# Side-chain swaps in a nanobody against an Alistipes head-tail connector protein

The target is a head-tail connector protein from an uncultured Alistipes sp.

Target sequence: MMETPTPAFVTLTQLKRQCNVDYDDDDETLLAMGAAAEDTVIRMTNRPVAELVEAGDGRLPASLAQAVLILAGGFYAKREPDATLADVEWLIRPWQAI

Starting nanobody, numbered sequentially along the chain: QVQLQESGGGLVQPGGSLRLSCAASGDISSLETMGWYRQSPGKQRELVATITHVGLAYHVYSVKGRFTISRENAKNAWYLQMNSLKPEDTGVYYCHAGDDDGRDSWGQGTQVTVSS

In silico complex, binder last:
């Protein structure tokens, strides 16, 4: 029927560390939110992913990876002030194509 | 800690093919990325291809369409299929593993020589 969306670059361990979660009940939720955040951040660069990976020497560039984690954390913390694209634009901007 | 061992390098004529293999041992549960890098004479080591922890592959522009990285999870191994080899592909090829704490592990390297 369905598979949990999974981010291509950030890991569940990184997501749990970002969100200060130390048990497994929210694993599927964290993966789905991480995948959504990753898709959002990568699409905002308007660059092919292969170019990002080449520039990051085999990884997502560090500022983009951090933007993904911050955005996913905001999705997870529903009752808190929302992490928004404005909160992470400074991490993405250096990678945006004109 | 992860230990890596490459194999499959050699001498090949232009237009030929080689397949590199990397076998990983140790604690592979936290790997974020796996890949292949090369170092040509007089140059810095550079990325060739990488595959993510979910199996998505990315290749640098200079090898796109000629090289293919792949992963075999059951054997803790990844491979680089190199087709249509050019003299410019000559160098030492290193397998690489990076974990989600930012630590890198490298193989000892295998020589690939493309010459007439």
């Amino acid at each position: 029927m369905m598979e949990t969306p999974t981010p291509a670059f950030v890991t569940l361990t990184q997501l749990k560390r970002q969100c200060n979660v130390d048990y497994d009940d929210d694993d599927e939720t964290l993966l789905a939110m991480g995948a959504a955040a990753e898709d959002t951040v990568i699409r905002m660069t308007n660059r092919p992913v292969a170019e990002l990976v080449e520039a990051g020497d085999g990884r997502l560039p560090a500022s983009l990876a951090q933007a993904v984690l911050i955005l996913a954390g905001g999705f997870y913390a529903k009752r808190e002030p929302d992490a928004t694209l404005a909160d992470v634009e400074w991490l993405i901007r250096p990678w945006q194509a004109i | 800690q992860v230990q890596l061992q490459e194999s499959g390098g050699g001498l090949v004529q232009p237009g030929g093919s080689l397949r590199l293999s990397c076998a990983a041992s140790g604690d592979i549960s936290s790997l974020e990325t796996m890949g292949w890098y090369r170092q040509s004479p007089g140059k810095q080591r550079e990325l060739v291809a990488t595959i993510t922890h979910v199996g998505l592959a990315y290749h640098v522009y200079s090898v796109k369409g000629r090289f293919t990285i792949s992963r075999e999870n059951a054997k803790n191994a990844w491979y680089l299929q190199m087709n249509s080899l050019k003299p410019e592909d000559t160098g030492v090829y290193y397998c690489h593993a990076g974990d989600d704490d930012g630590r890198d592990s490298w193989g000892q390297g295998t020589q690939v020589t493309v010459s007439s």

All structures and binding effects here are computed predictions, not experimental measurements.

## Y58R

Tyr58, in the binder's CDR2, rests against target Phe9 and the helix residues Val49, Ala50 and Val53. With arginine there, predicted affinity is far lower, so the starting sequence remains the working design. No reliable binding pose emerges. A flexible, charged side chain is probably a poor replacement for a ring on such a nonpolar patch.

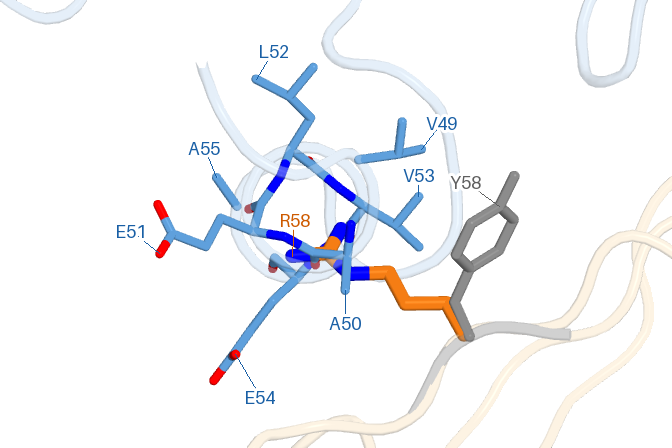
Y58R overlaid on the earlier pose near target Val49, Ala50 and Val53, with the old side chain gray, the new one orange and target residues blue. Here and below, any dashes link polar atoms that lie close in one sampled model; the discussion ignores those that don't recur across predictions.

## D100R

The binder's Asp100, in CDR3, hydrogen-bonds to target Thr11, lies against Thr11, Thr13 and Gln14, and bonds to Gln14 through its own backbone. The swap is predicted to be strongly deleterious, and the binder's placement becomes uncertain. A target helix begins here, and helix starts tend to favor short hydrogen-bond acceptors over long, positive side chains.

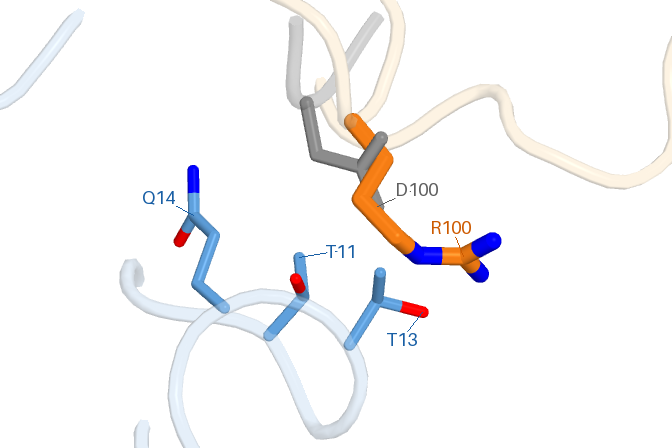
D100R overlaid on the earlier pose beside target Thr11, Thr13 and Gln14.

## H53Y + D100E

This design lengthens Asp100 and replaces CDR2's His53, which hydrogen-bonds to the backbone of target Ala8 and Val10 and touches Thr11. The modelled interaction gets weaker, with no dependable pose. Either larger side chain could upset the hydrogen bonding along this stretch, but their effects can't be separated here.

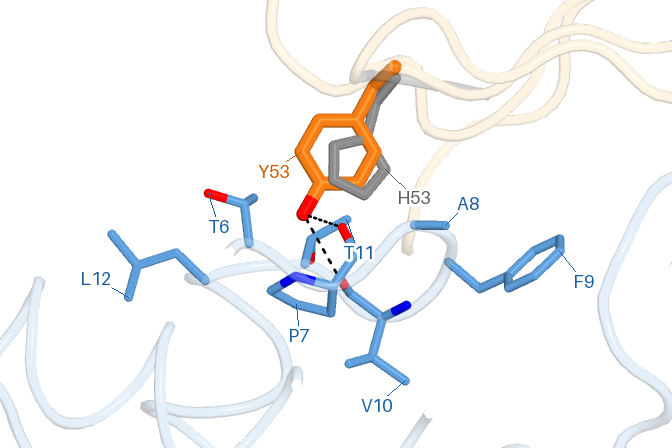
H53Y beside the target segment from Thr6 to Leu12.

## T52V + L56H

Both swaps are in CDR2. Thr52 sits on target Ala8 and Phe9 and hydrogen-bonds to the Ala8 backbone, while Leu56 only grazes Ala8. Predicted affinity increases, and this becomes the working design.

Val52 keeps the packing without the hydrogen bond, and His56 makes no lasting contact. In the binder's framework, Leu47 reaches target Asp57 and the Tyr61 backbone bonds to target Glu54. In CDR1, Glu32 loses its salt bridge to target Arg59, and Thr33 loses its hold on Gly58 and Arg59. Valine may suit the nonpolar surface better, though this pair alone can't show which swap matters.

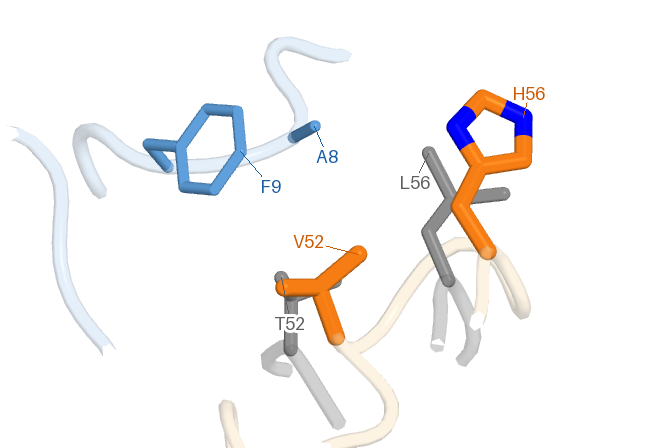
T52V + L56H with target Ala8 and Phe9.

## Y58S

Binder Tyr58 still covers target Phe9, Val49, Ala50 and Val53. Cutting it down to serine makes predicted affinity drop sharply, and the model finds no convincing pose. Serine adds no charge, so losing the ring's broad packing surface seems to be damaging in itself.

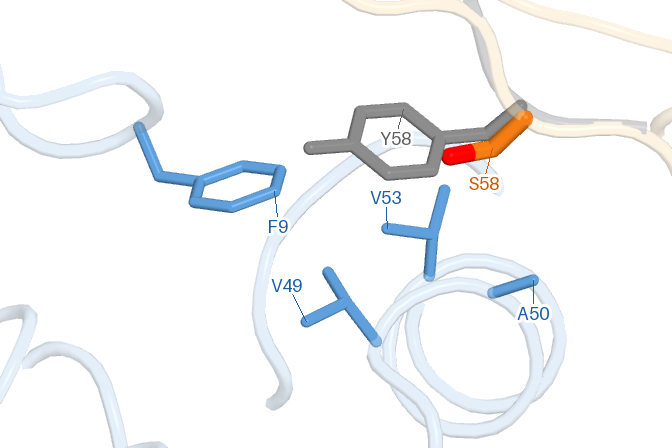
Y58S overlaid on the earlier pose against target Phe9, Val49, Ala50 and Val53.

## T50H

In the working design, CDR2's Thr50 only brushes target Val53 and Gly58. The modelled interaction gets much weaker with histidine, and no pose can be trusted. Light contact needn't mean spare room: the ring may crowd the target where it approaches the nanobody's framework.

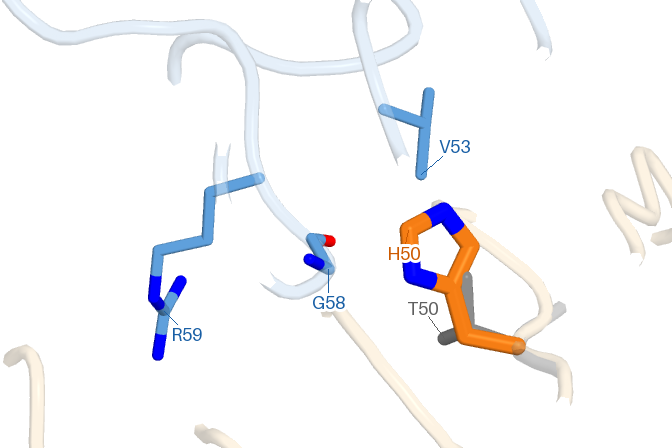
T50H overlaid on the earlier pose near target Val53, Gly58 and Arg59.

## Y58E + D104E

Here Tyr58 gives up its ring on the target's nonpolar patch, and CDR3's Asp104, salt-bridged to target Arg59, grows by one carbon. Predicted affinity is far lower, and the complex has no well-defined arrangement. Given the other swaps at binder position 58, a carboxylate on that patch could explain the loss by itself, leaving D104E's effect unknown.

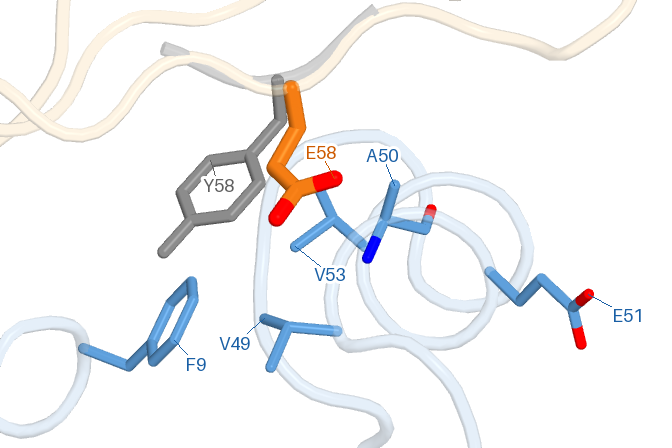
Y58E overlaid on the earlier pose among target Phe9, Val49, Ala50, Glu51 and Val53.

## D100Q

At this stage binder Asp100 simply rests against target Thr11. Predicted affinity decreases with glutamine. Gln100 keeps that contact and adds a hydrogen bond to Thr11, while binder Glu32 slips off the same residue. The extra bond apparently doesn't compensate for a longer, uncharged side chain at the helix start.

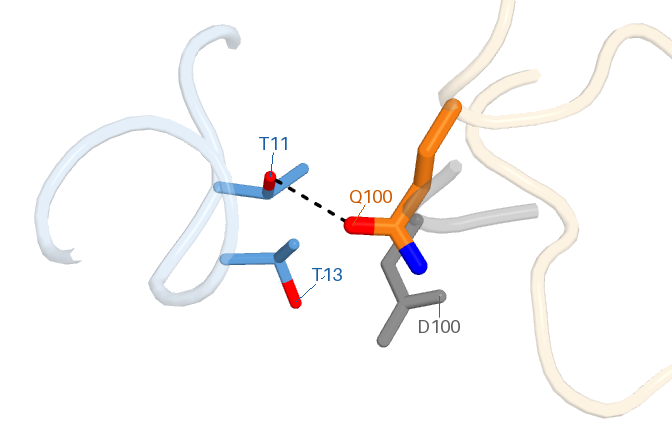
D100Q next to target Thr11 and Thr13.

## G102L

Gly102, in CDR3, has no side chain and makes only glancing contact with target Arg59. Leucine is predicted to be beneficial and joins the working design.

Leu102 lies against target Gln14 and Arg59, and binder Asp100 gains a hydrogen bond to the Thr13 backbone, although Leu47 leaves target Asp57. Glutamine and arginine have hydrocarbon stems that a leucine can cover. Filling that space probably also helps seat CDR3 at the helix start.

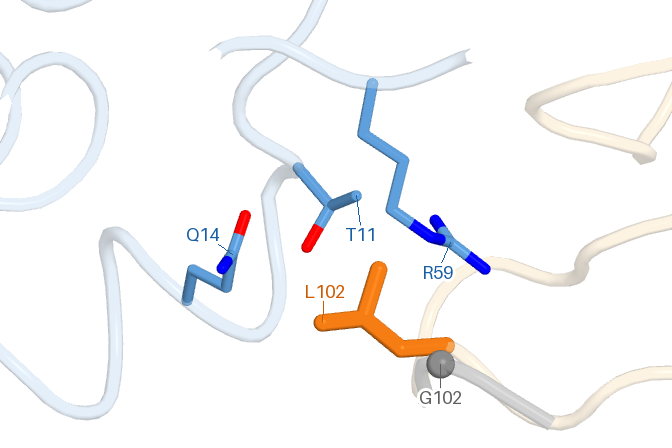
G102L with target Thr11, Gln14 and Arg59.

## Y58L

This swap exchanges the binder's aromatic ring on target Phe9, Val49, Ala50 and Val53 for a branched aliphatic group. Predicted affinity falls steeply, and the binder again lacks a credible pose. Being hydrophobic appears insufficient here. The patch likely needs tyrosine's reach and flat face to connect Phe9 with the helix.

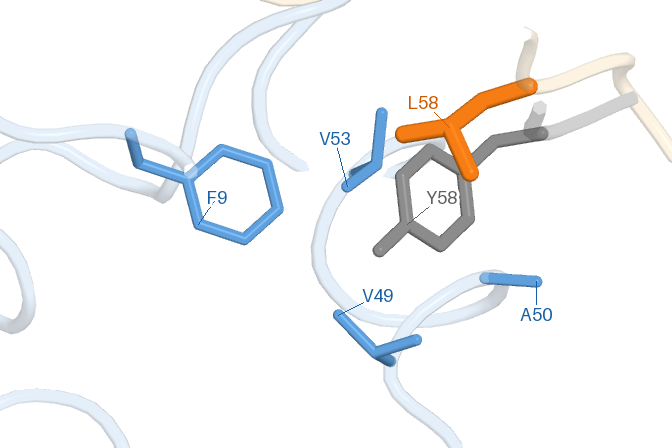
Y58L facing target Phe9, Val49, Ala50 and Val53.

## L102Y

Binder Leu102 packs against target Gln14 and Arg59. With tyrosine, the modelled interaction gets weaker, so leucine stays. Tyr102 still touches Arg59 but trades packing on Gln14 for a hydrogen bond. Binder Asp100 now leans on target Thr11 and loses its bond to the Thr13 backbone, suggesting that the larger ring nudges CDR3 out of register.

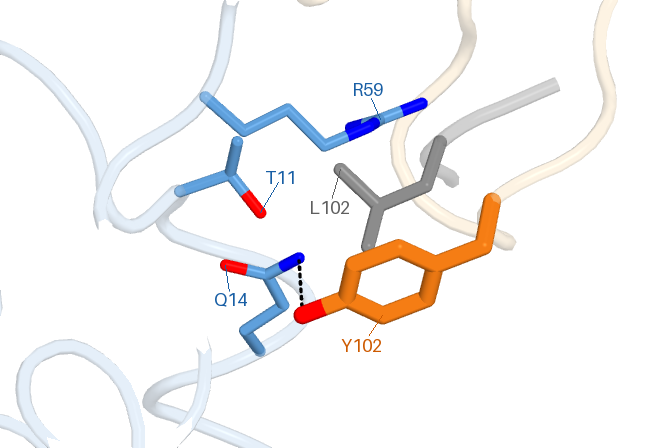
L102Y with target Thr11, Gln14 and Arg59.

## V52L + D100L

Binder Val52 sits on target Ala8 and Phe9. Asp100 by now hydrogen-bonds to the Thr13 side chain and the backbone of Leu12 and Thr13, while its own backbone bonds to Thr11. Putting leucine at both positions is predicted to be highly deleterious, and no clear pose remains. Leucine can't accept those side-chain hydrogen bonds and may also be too bulky at position 52, so either swap could be responsible.

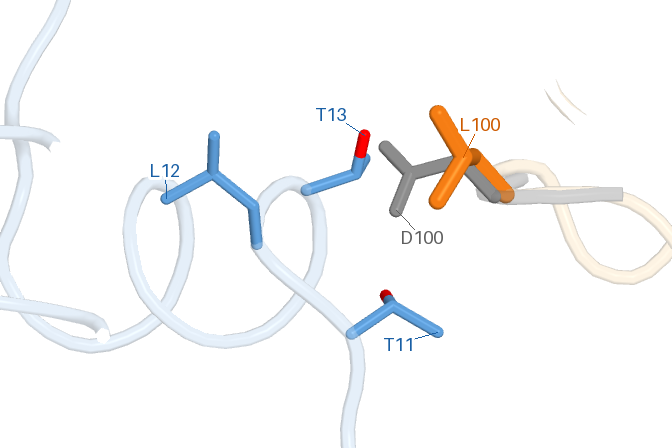
D100L overlaid on the earlier pose at target Thr11, Leu12 and Thr13.

## D100E

This time only binder Asp100 changes, keeping the charge that sits against the backbone of target Leu12 and Thr13. Predicted affinity is much lower.

Glu100 hydrogen-bonds to Thr11 and Thr13, and through its backbone to Gln14, but no longer caps the backbone at the helix start. Elsewhere, binder Glu32 regains target Arg59, Thr50 meets Gly58, and His53 bonds to the Ala8 backbone. Those additions don't rescue it, which suggests that aspartate's exact length matters.

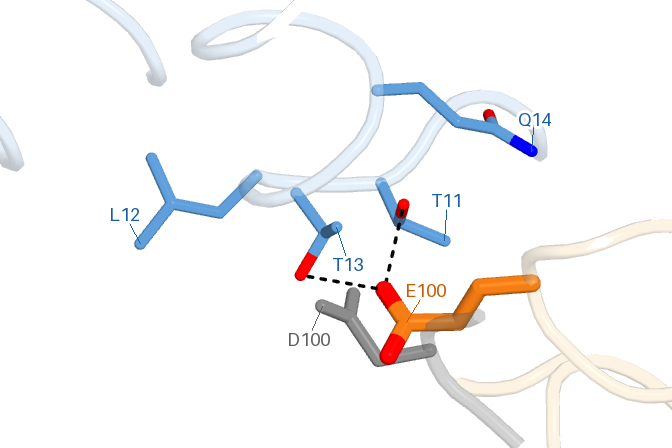
D100E beside target Thr11, Leu12, Thr13 and Gln14.

## V52T

This swap returns binder Val52, on target Ala8 and Phe9, to the original threonine while keeping His56. Predicted affinity decreases greatly.

Thr52 recovers its bond to the Ala8 backbone, and binder Glu32 its salt bridge to Arg59, but Asp100 loses its bonds to Thr11 and the Thr13 backbone. Valine therefore matters in its own right in this background. The residues are nearly the same shape, so a methyl probably suits this spot better than a hydroxyl, which is costly to bury and may shift the pose.

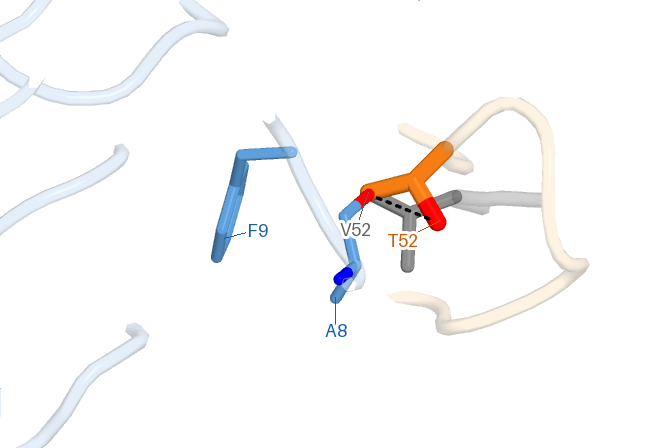
V52T against target Ala8 and Phe9.

## G98S + L102Y

In CDR3, Gly98 just skims target Arg59, and Leu102 covers Gln14 and Arg59. Together the swaps make the modelled interaction far weaker.

Ser98 adds no real contact, and Tyr102 packs only on Gln14. Binder Asp100 loses its bonds to target Thr11 and the Thr13 backbone, and Leu47 leaves Val53, despite some gains in CDR1 and CDR2. L102Y alone costs less, so serine probably adds to the loss, perhaps by restricting the loop's shape.

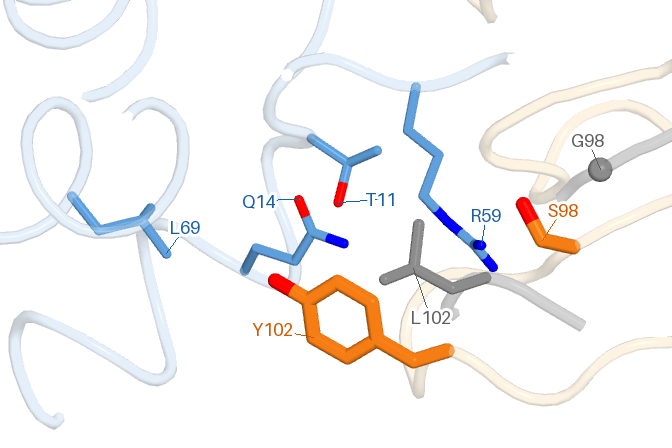
G98S + L102Y with target Thr11, Gln14 and Arg59.

## V54K + D104S

The binder's Val54, in CDR2, lies on target Thr6 and Ala8, and Asp104 pairs with target Arg59. Predicted affinity is far lower for this design.

Lys54 bonds to the backbone of Thr6 and Ala8 and packs against Pro7 and Ala8, while Ser104 has no stable partner. Again, binder Asp100 loses its bonds to Thr11 and the Thr13 backbone, and Leu47 comes off Val53. The missing salt bridge is a plausible cause, but so is a shift driven by the lysine.

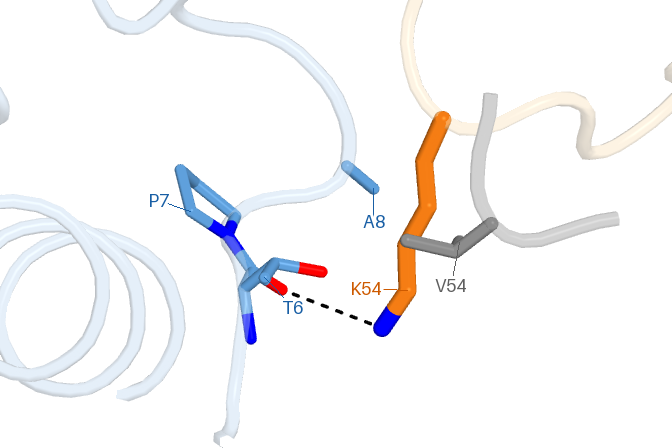
V54K alongside target Thr6, Pro7 and Ala8.

## E32W

In the working design, CDR1's Glu32 touches target Thr11 and has no salt bridge to Arg59. Predicted affinity is higher with tryptophan, and the swap is carried forward.

Trp32 spreads over target Thr6, Val10 and Thr11 and hydrogen-bonds to the Phe9 backbone, while binder Leu47 regains Asp57. The indole likely suits this loop because it combines a wide nonpolar face with an NH that can donate to a backbone carbonyl.

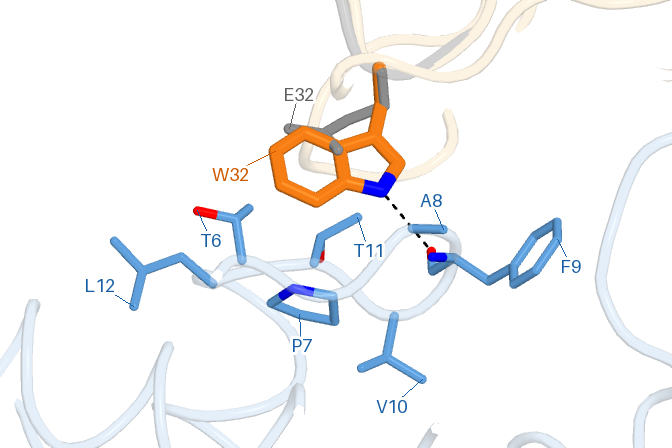
E32W along the target segment from Thr6 to Leu12.

## T33Q

Neighboring Thr33 in the binder hardly reaches target Gly58. Glutamine is predicted to be neutral, so the working design keeps threonine. Gln33 hydrogen-bonds to the Gly58 backbone and binder Leu102 picks up target Thr11, but binder Arg103 comes close to target Arg17. Repulsion between those positive charges may cancel the gains.

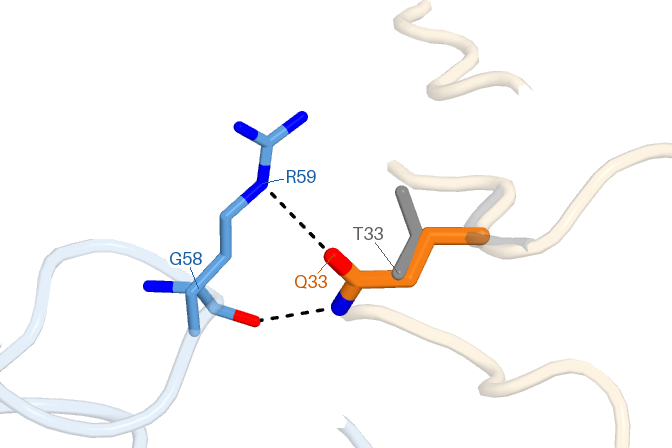
T33Q near target Gly58 and Arg59.

## What this target wants from a binder

The best design overall carries E32W + T52V + L56H + G102L. Its predicted affinity is far higher than the starting nanobody's, and its interface is modelled with confidence.

Final sequence: QVQLQESGGGLVQPGGSLRLSCAASGDISSLWTMGWYRQSPGKQRELVATIVHVGHAYHVYSVKGRFTISRENAKNAWYLQMNSLKPEDTGVYYCHAGDDDLRDSWGQGTQVTVSS

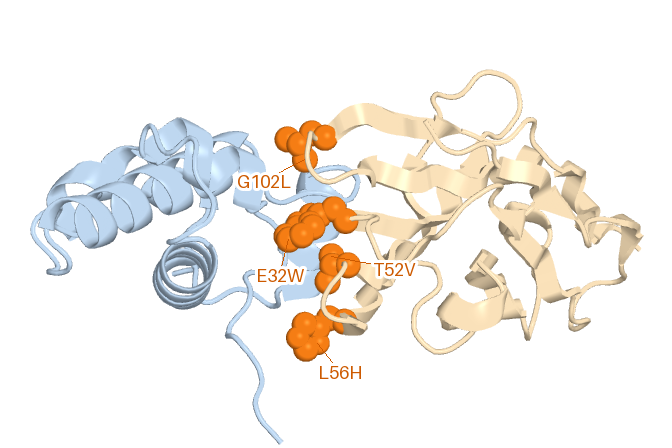
The whole final complex, with the target pale blue, the binder pale orange and the side chains changed from the start as orange spheres.

The predictions favor well-fitted nonpolar coverage of the target's N-terminal loop and the adjoining helix face. Binder Tyr58 bridges target Phe9, Val49, Ala50 and Val53, and no tested replacement is tolerated. Position 52 prefers valine to threonine, and position 32 gains from a large aromatic with a hydrogen-bond donor. Binder Val54 covers target Thr6 and Ala8, while framework residues Tyr37, Leu47, Val60 and Tyr61 hold the target's Val53 to Gly58 stretch. His56 has no demonstrated role.

In CDR3, the models favor aspartate at position 100, although its only steady contact in the final design is through its backbone to target Thr11. Position 102 prefers leucine to glycine or tyrosine for packing on target Gln14 and Arg59. Binder Asp101 and Asp104 pair with target Arg17 and Arg59 respectively, though neither is tested alone.

The predictions argue against removing the ring at binder position 58, putting a bulky residue at 50, or lengthening the side chain at 100. They also discourage trading good packing for an extra hydrogen bond or salt bridge, since several designs gain those and still have lower predicted affinity.